# Mutations in a minibinder against a hemerythrin-like protein

The target was a hemerythrin-like domain-containing protein from Pseudomonadota.

Target sequence: MSPHAAPTQAATPTAPADWHEAPLSQLIDHILQRYHERHRQQLPEAIRLAIKVEQVHASHASCPHGLAEHLHSMLQELDSHMRKEEQVLFPLIAQGSGAMTGGPITMMRMEHDQHAQDLAQLDKLTSRLELPQDACNTWRELYAQLRAFQQDLVDHIRLENTVLFPNALAGRPA

Starting binder sequence: MSREERVIRALREILRALRGGRRGDREAIHRALREALDGFFSLDRSDRELFDREVELFQEIFRLMR

Computed backbone of the complex, before any changes:
Amino acid sequence: MSPHAAPTQAATPTAPADWHEAPLSQLIDHILQRYHERHRQQLPEAIRLAIKVEQVHASHASCPHGLAEHLHSMLQELDSHMRKEEQVLFPLIAQGSGAMTGGPITMMRMEHDQHAQDLAQLDKLTSRLELPQDACNTWRELYAQLRAFQQDLVDHIRLENTVLFPNALAGRPA
Amino acid sequence: MSREERVIRALREILRALRGGRRGDREAIHRALREALDGFFSLDRSDRELFDREVELFQEIFRLMR
């Protein structure tokens, strides 16, 4: 009986091992590059693919009707959310003014809860990204991209909620 | 007057206090800024030009407070 080795040995190591110990300015830069920019790239492409799938497979029993409209709504909400962080909240944290951010952080946490609900609706529309056996390549690519976006958004929210925001509120220097 | 107009007015008053050379009550300026931040972050963002104007005012205030 042969043990199975893990298939992925090519992970790209660049981030600190423990974000709780990294400077907050470094964590902010990571969030901007890894998540904020990435979401802005991911969602327009996913919307384009969703439009195609809904048009081509409109009569299919598993068609994710309403998916493109939902993704467009998510993009607008997420872009507005991220702009508030990028242009006002993160600069306050980076210059050491985290003590002033209690109200803003409360609102950002509430918007993160809405993002989690949007992901639950995404699961509902797509039957948790379950492809039908006869799915075409475009459909398979769409759900693969949505799975990556979903994981990225979950990781993004967790990093802000559990590391960035608590340390900013505690007055930790950037 | 709309909530957005209230935020812009508050930010302009903070800027006027900072630019006027009166040190004034620093705690009053910080309290006003916290209230403006709370207002800004609670707004429903439908007007991009007003958003950009609010951001410009915040960024100038942050620069002057450094």

All structures and binding effects described here came from computation, not from experiment.

## F41L

The first candidate changed F to L at position 41, in binder helix 2. F41 lay against target K84, V88, L89, P104, M107 and M108, and its backbone hydrogen-bonded to K84. Predicted binding after the mutation was sharply reduced. No reliable pose emerged, suggesting that leucine was too small for this largely nonpolar patch.

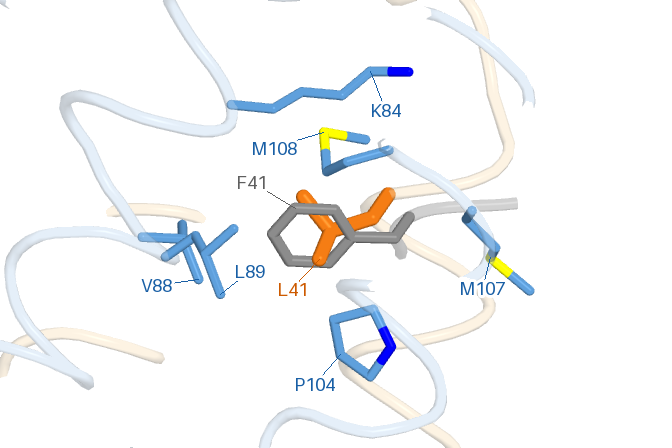
F41L beside target K84, V88, L89, P104, M107 and M108, with the old side chain gray, the new one orange and target residues blue. In every panel, a dashed line is a polar contact in that particular model; the discussion ignores those that don't recur across predictions.

## L33N and R34E

This candidate changed L to N at position 33 and R to E at position 34, both helix 2 residues resting on target M100. Predicted affinity was greatly diminished versus the running best. Both replacements only grazed M100, and binder F58 left target V88, although the backbone of binder L43 gained a hydrogen bond to K84. Poorer nonpolar cover of M100 was a plausible cause.

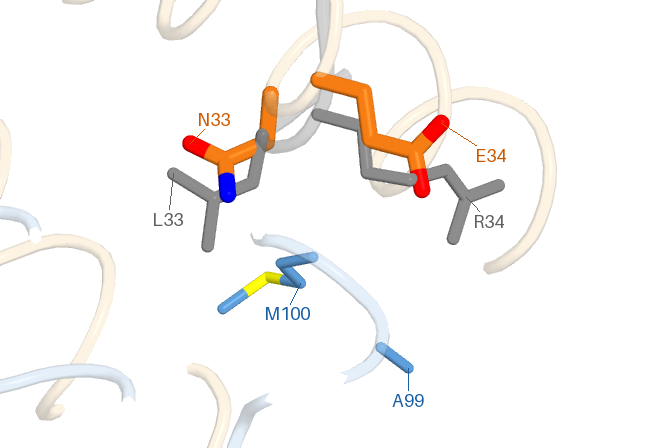
L33N and R34E near target A99 and M100.

## F41H

Here F became H at position 41, replacing the ring that spanned target V88, L89 and their neighbours. The model expected binding to fall steeply. The binder could not be placed reliably, so a smaller, more polar ring apparently could not substitute.

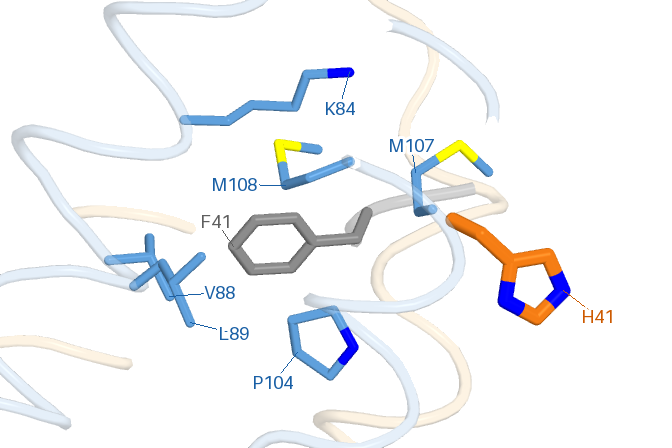
F41H with target K84, V88, L89, P104, M107 and M108.

## F40Q

F was changed to Q at position 40, where helix 2 leaned on target K84 and V88. The complex was predicted to be much looser than with the running best. No dependable pose was found, probably because an amide replaced the broad nonpolar surface of the ring.

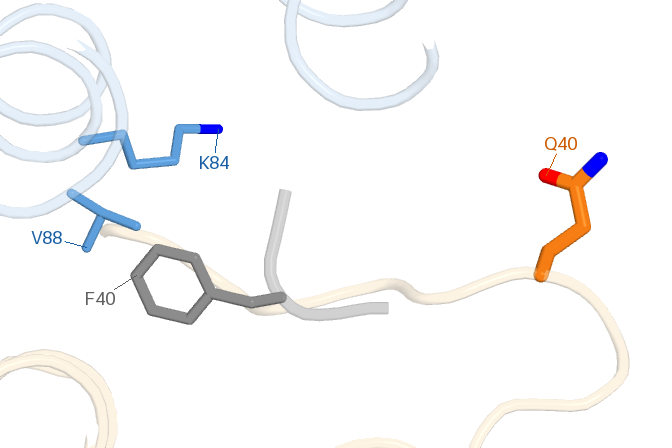
F40Q, laid onto the earlier design's pose, with target K84 and V88.

## F40Y

The same ring, against target K84 and V88, was changed from F to Y at position 40. Predicted binding was essentially unchanged, and F40 stayed. Tyrosine kept both contacts, consistent with a need for the ring and room for a hydroxyl. Binder R45 reached target S80, while binder F51 lost R83 and K84.

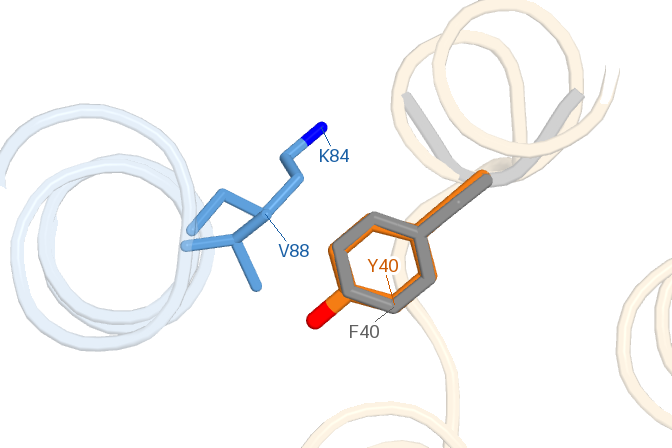
F40Y against target K84 and V88.

## L33A and F41M

L became A at position 33, over target M100, and F became M at position 41, on the patch around V88 and M107. Computed affinity dropped far below that of the running best. A33 scarcely reached M100. M41 kept target K84, P104, M107 and M108 but missed V88 and L89, and neighbouring contacts rearranged. Either loss of nonpolar surface could have contributed.

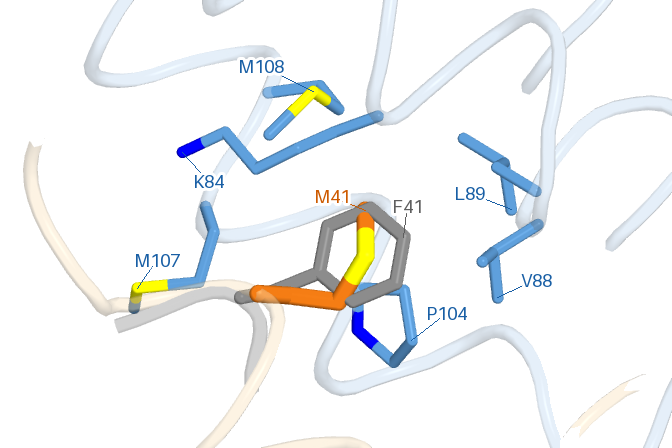
F41M with target K84, V88, L89, P104, M107 and M108.

## R34E and R66K

This candidate changed R to E at position 34, which touched target M100, and R to K at position 66, the terminal residue skimming Q95. The model expected binding to hold, and neither mutation was kept. Both contacts persisted, with E34 presumably meeting M100 through its methylene groups. This implicated L33N in the earlier loss with R34E.

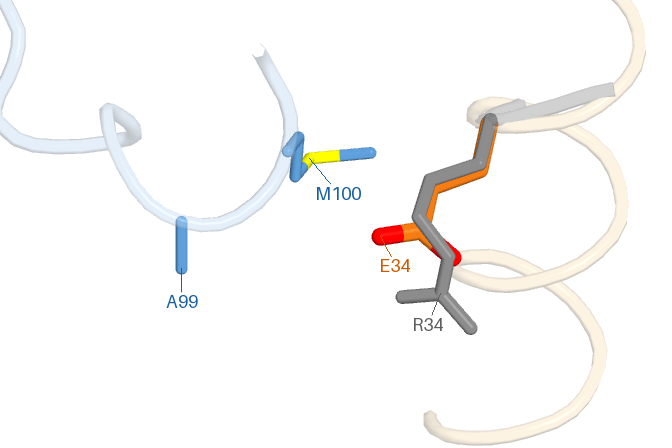
R34E near target A99 and M100.

## L37D and F40Y

In helix 2, L became D at position 37, which contacted target L92, and F became Y at position 40, beside K84 and V88. The modelled complex was much weaker than with the running best and lacked a trustworthy pose. Because F40Y alone was tolerated, the likely cause was aspartate's charge facing nonpolar L92.

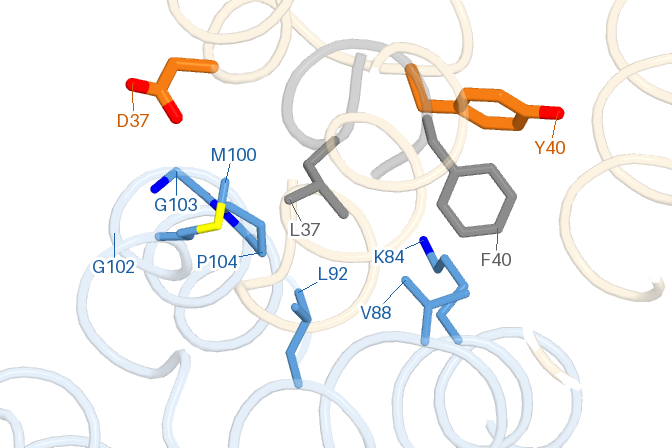
L37D and F40Y, laid onto the earlier design's pose, near target K84, V88, L92, M100 and P104.

## F41Q and R48T

F was changed to Q at position 41, on the target's nonpolar patch, and R to T at position 48, a loop residue against the similarly charged target R83. Predicted binding was severely reduced. No reliable pose remained. Losing F41 could have sufficed, as before, so the effect of removing the charge repulsion was unresolved.

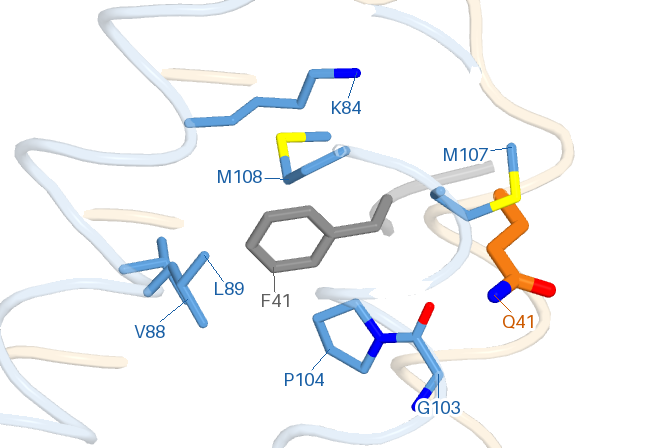
F41Q, laid onto the earlier design's pose, near target K84, V88, L89, P104, M107 and M108.

## F41E

This candidate changed F to E at position 41, amid target K84, L89, M107 and M108. Predicted affinity was far lower than for the running best. The pose again became uncertain. Any attraction to K84 presumably could not offset placing a carboxylate among nonpolar side chains.

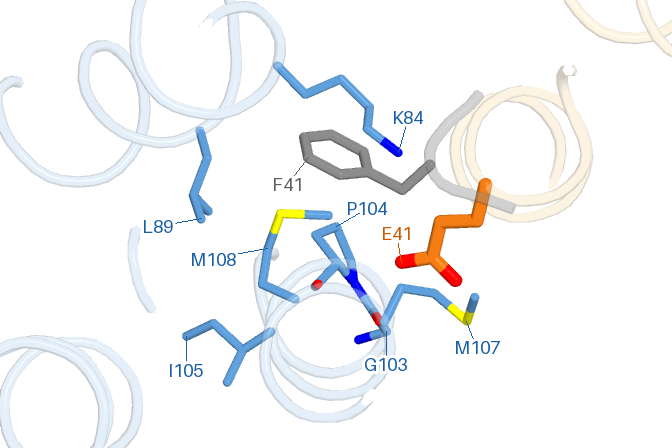
F41E, laid onto the earlier design's pose, near target K84, L89, P104, M107 and M108.

## Q59H

In helix 3, Q became H at position 59, where glutamine hydrogen-bonded to the backbone of target Q87. The model expected binding to rise, and this candidate became the running best. Histidine kept the bond, and binder L37 gained contact with target P104. The more rigid side chain may have seated the binder better.

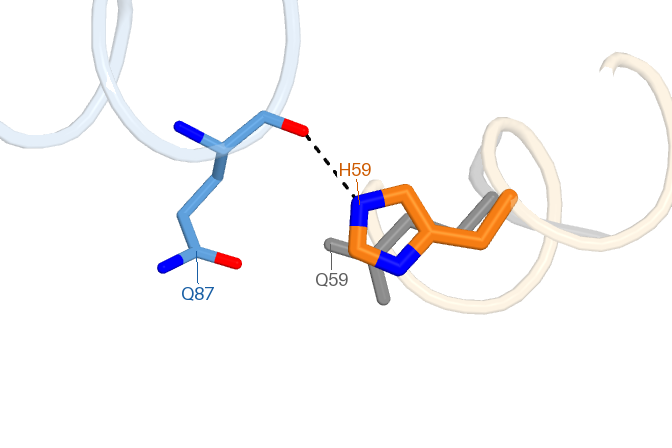
Q59H beside target Q87.

## F58N

With H59 carried forward, F became N at position 58, a helix 3 residue covering target V88. The complex was predicted to be far looser than with the running best. N58 hardly reached V88, and binder L37, F51 and F62 lost target P104, Q87 and Q95, respectively. The ring probably supported the surrounding interface as well.

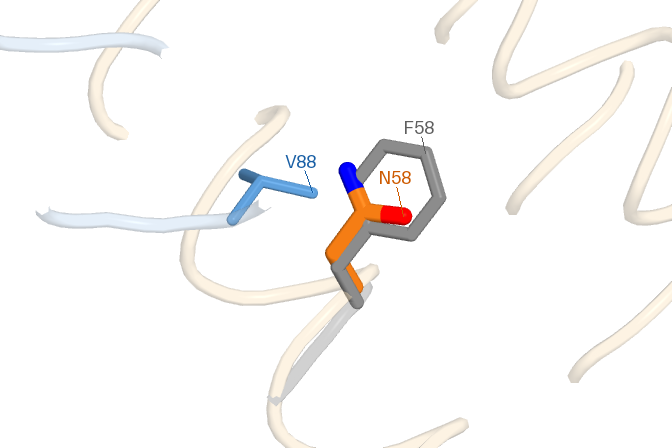
F58N near target V88.

## L33M and L37Y

This candidate changed L to M at position 33, on target M100, and L to Y at position 37, on L92 and P104. Predicted binding was strongly reduced. Y37 kept its partners, but M33 and binder R34 both lost M100. Uncovering M100 may have been responsible, whether through methionine's shape or tyrosine's bulk.

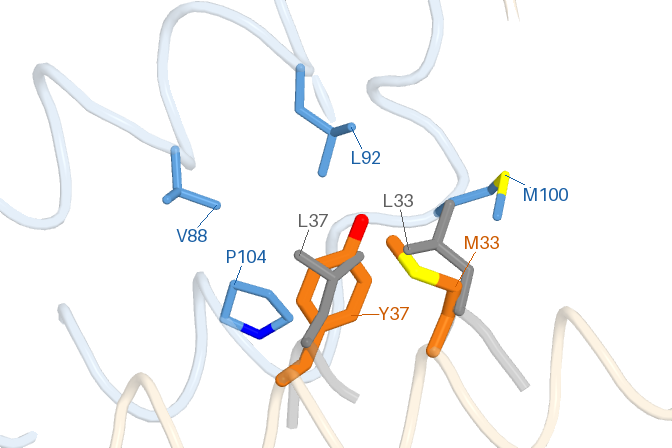
L33M and L37Y with target V88, L92, M100 and P104.

## D38V

D was changed to V at position 38, where helix 2 brushed target G103 and P104. Predicted affinity stayed level with the running best, which kept D38. Valine settled against G103, but this peripheral contact apparently added little.

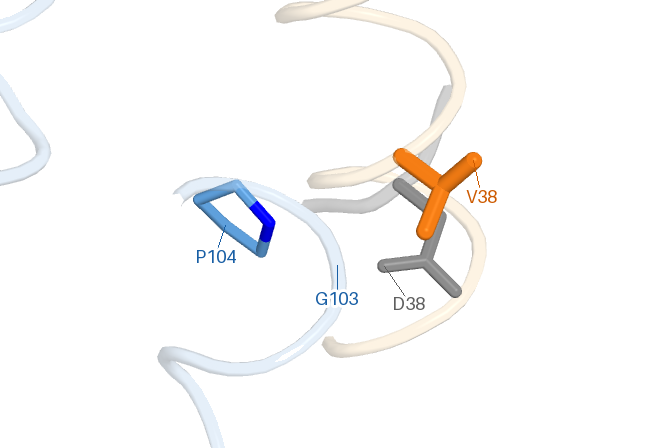
D38V beside target G103 and P104.

## V55A and F62I

In helix 3, V became A at position 55, touching target Q87, and F became I at position 62, touching V88, L92 and Q95. The model expected binding to fall. A55 still met Q87, whereas I62 no longer reached V88. Binder L37 and H59 gained contact with target M100 and Q87, respectively. Reduced cover of V88 was a possible cause, although neither mutation was isolated.

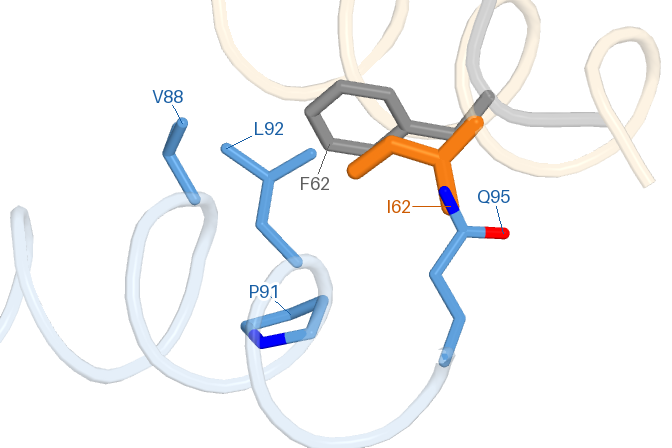
F62I with target V88, P91, L92 and Q95.

## S42Y and F51D

S became Y at position 42, which grazed target M107, and F became D at position 51, a loop residue against R83, K84 and Q87. The complex was predicted to be tighter, and this candidate became the running best. Y42 remained marginal and D51 had no lasting target contact, so their own contacts did not explain the gain.

Elsewhere, binder R48 left target R83, the L43 backbone hydrogen-bonded to target K84, and binder R45 met target Q76. Binder L37 exchanged target P104 for M100. A loop rearrangement that relieved charge repulsion may have helped, but neither mutation could be credited alone.

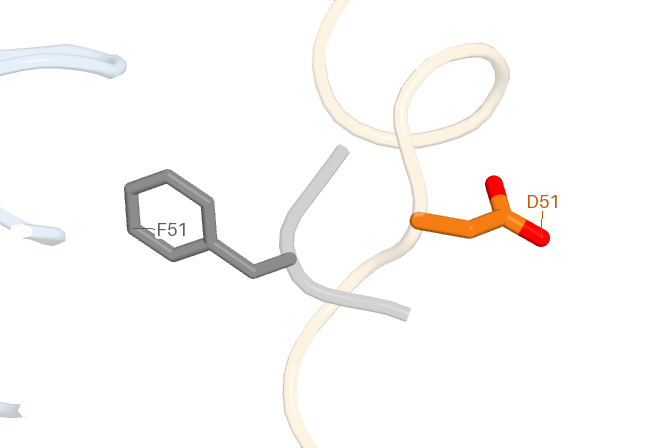
F51D, with the old binder laid onto the new pose and no target residue close enough to be drawn.

## The design combining S42Y, F51D and Q59H

The best design overall carried these three mutations. It had a confidently modelled interface and was predicted to bind better than the starting design.

Final binder sequence: MSREERVIRALREILRALRGGRRGDREAIHRALREALDGFFYLDRSDRELDDREVELFHEIFRLMR

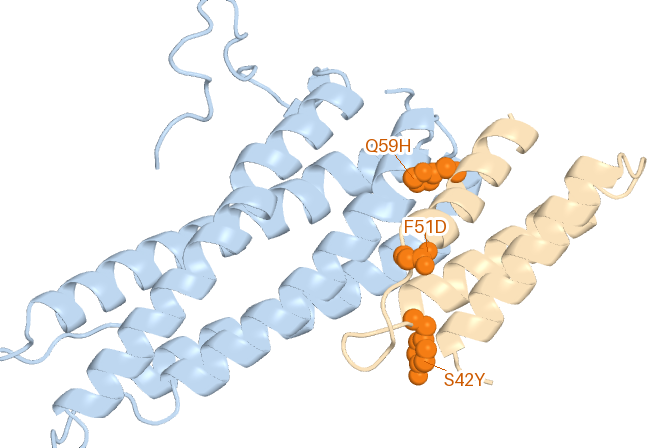
The whole final complex, with the target pale blue, the binder pale orange and side chains differing from the start as orange spheres.

The predictions favored aromatic cover of the target's nonpolar helical surface. Binder position 41 needed phenylalanine, against target V88, L89, P104, M107 and M108, since no substitute tried preserved predicted binding. Position 40 accepted phenylalanine or tyrosine, and position 58 favored phenylalanine over V88. Evidence from paired mutations also supported F62, and leucines at positions 33 and 37 facing target M100 and L92.

At the polar edge, the predictions favored histidine at position 59, bonded to the backbone of target Q87, and Y42 together with D51. In that design, binder R45 and E49 formed salt bridges with target E77 and R83, respectively, although E49 also lay near the similarly charged D79. Positions 34, 38 and 66 tolerated the changes tried. The predictions argued against smaller, polar or charged replacements for the central rings, against uncovering target M100 and, more tentatively, against positive charge beside target R83.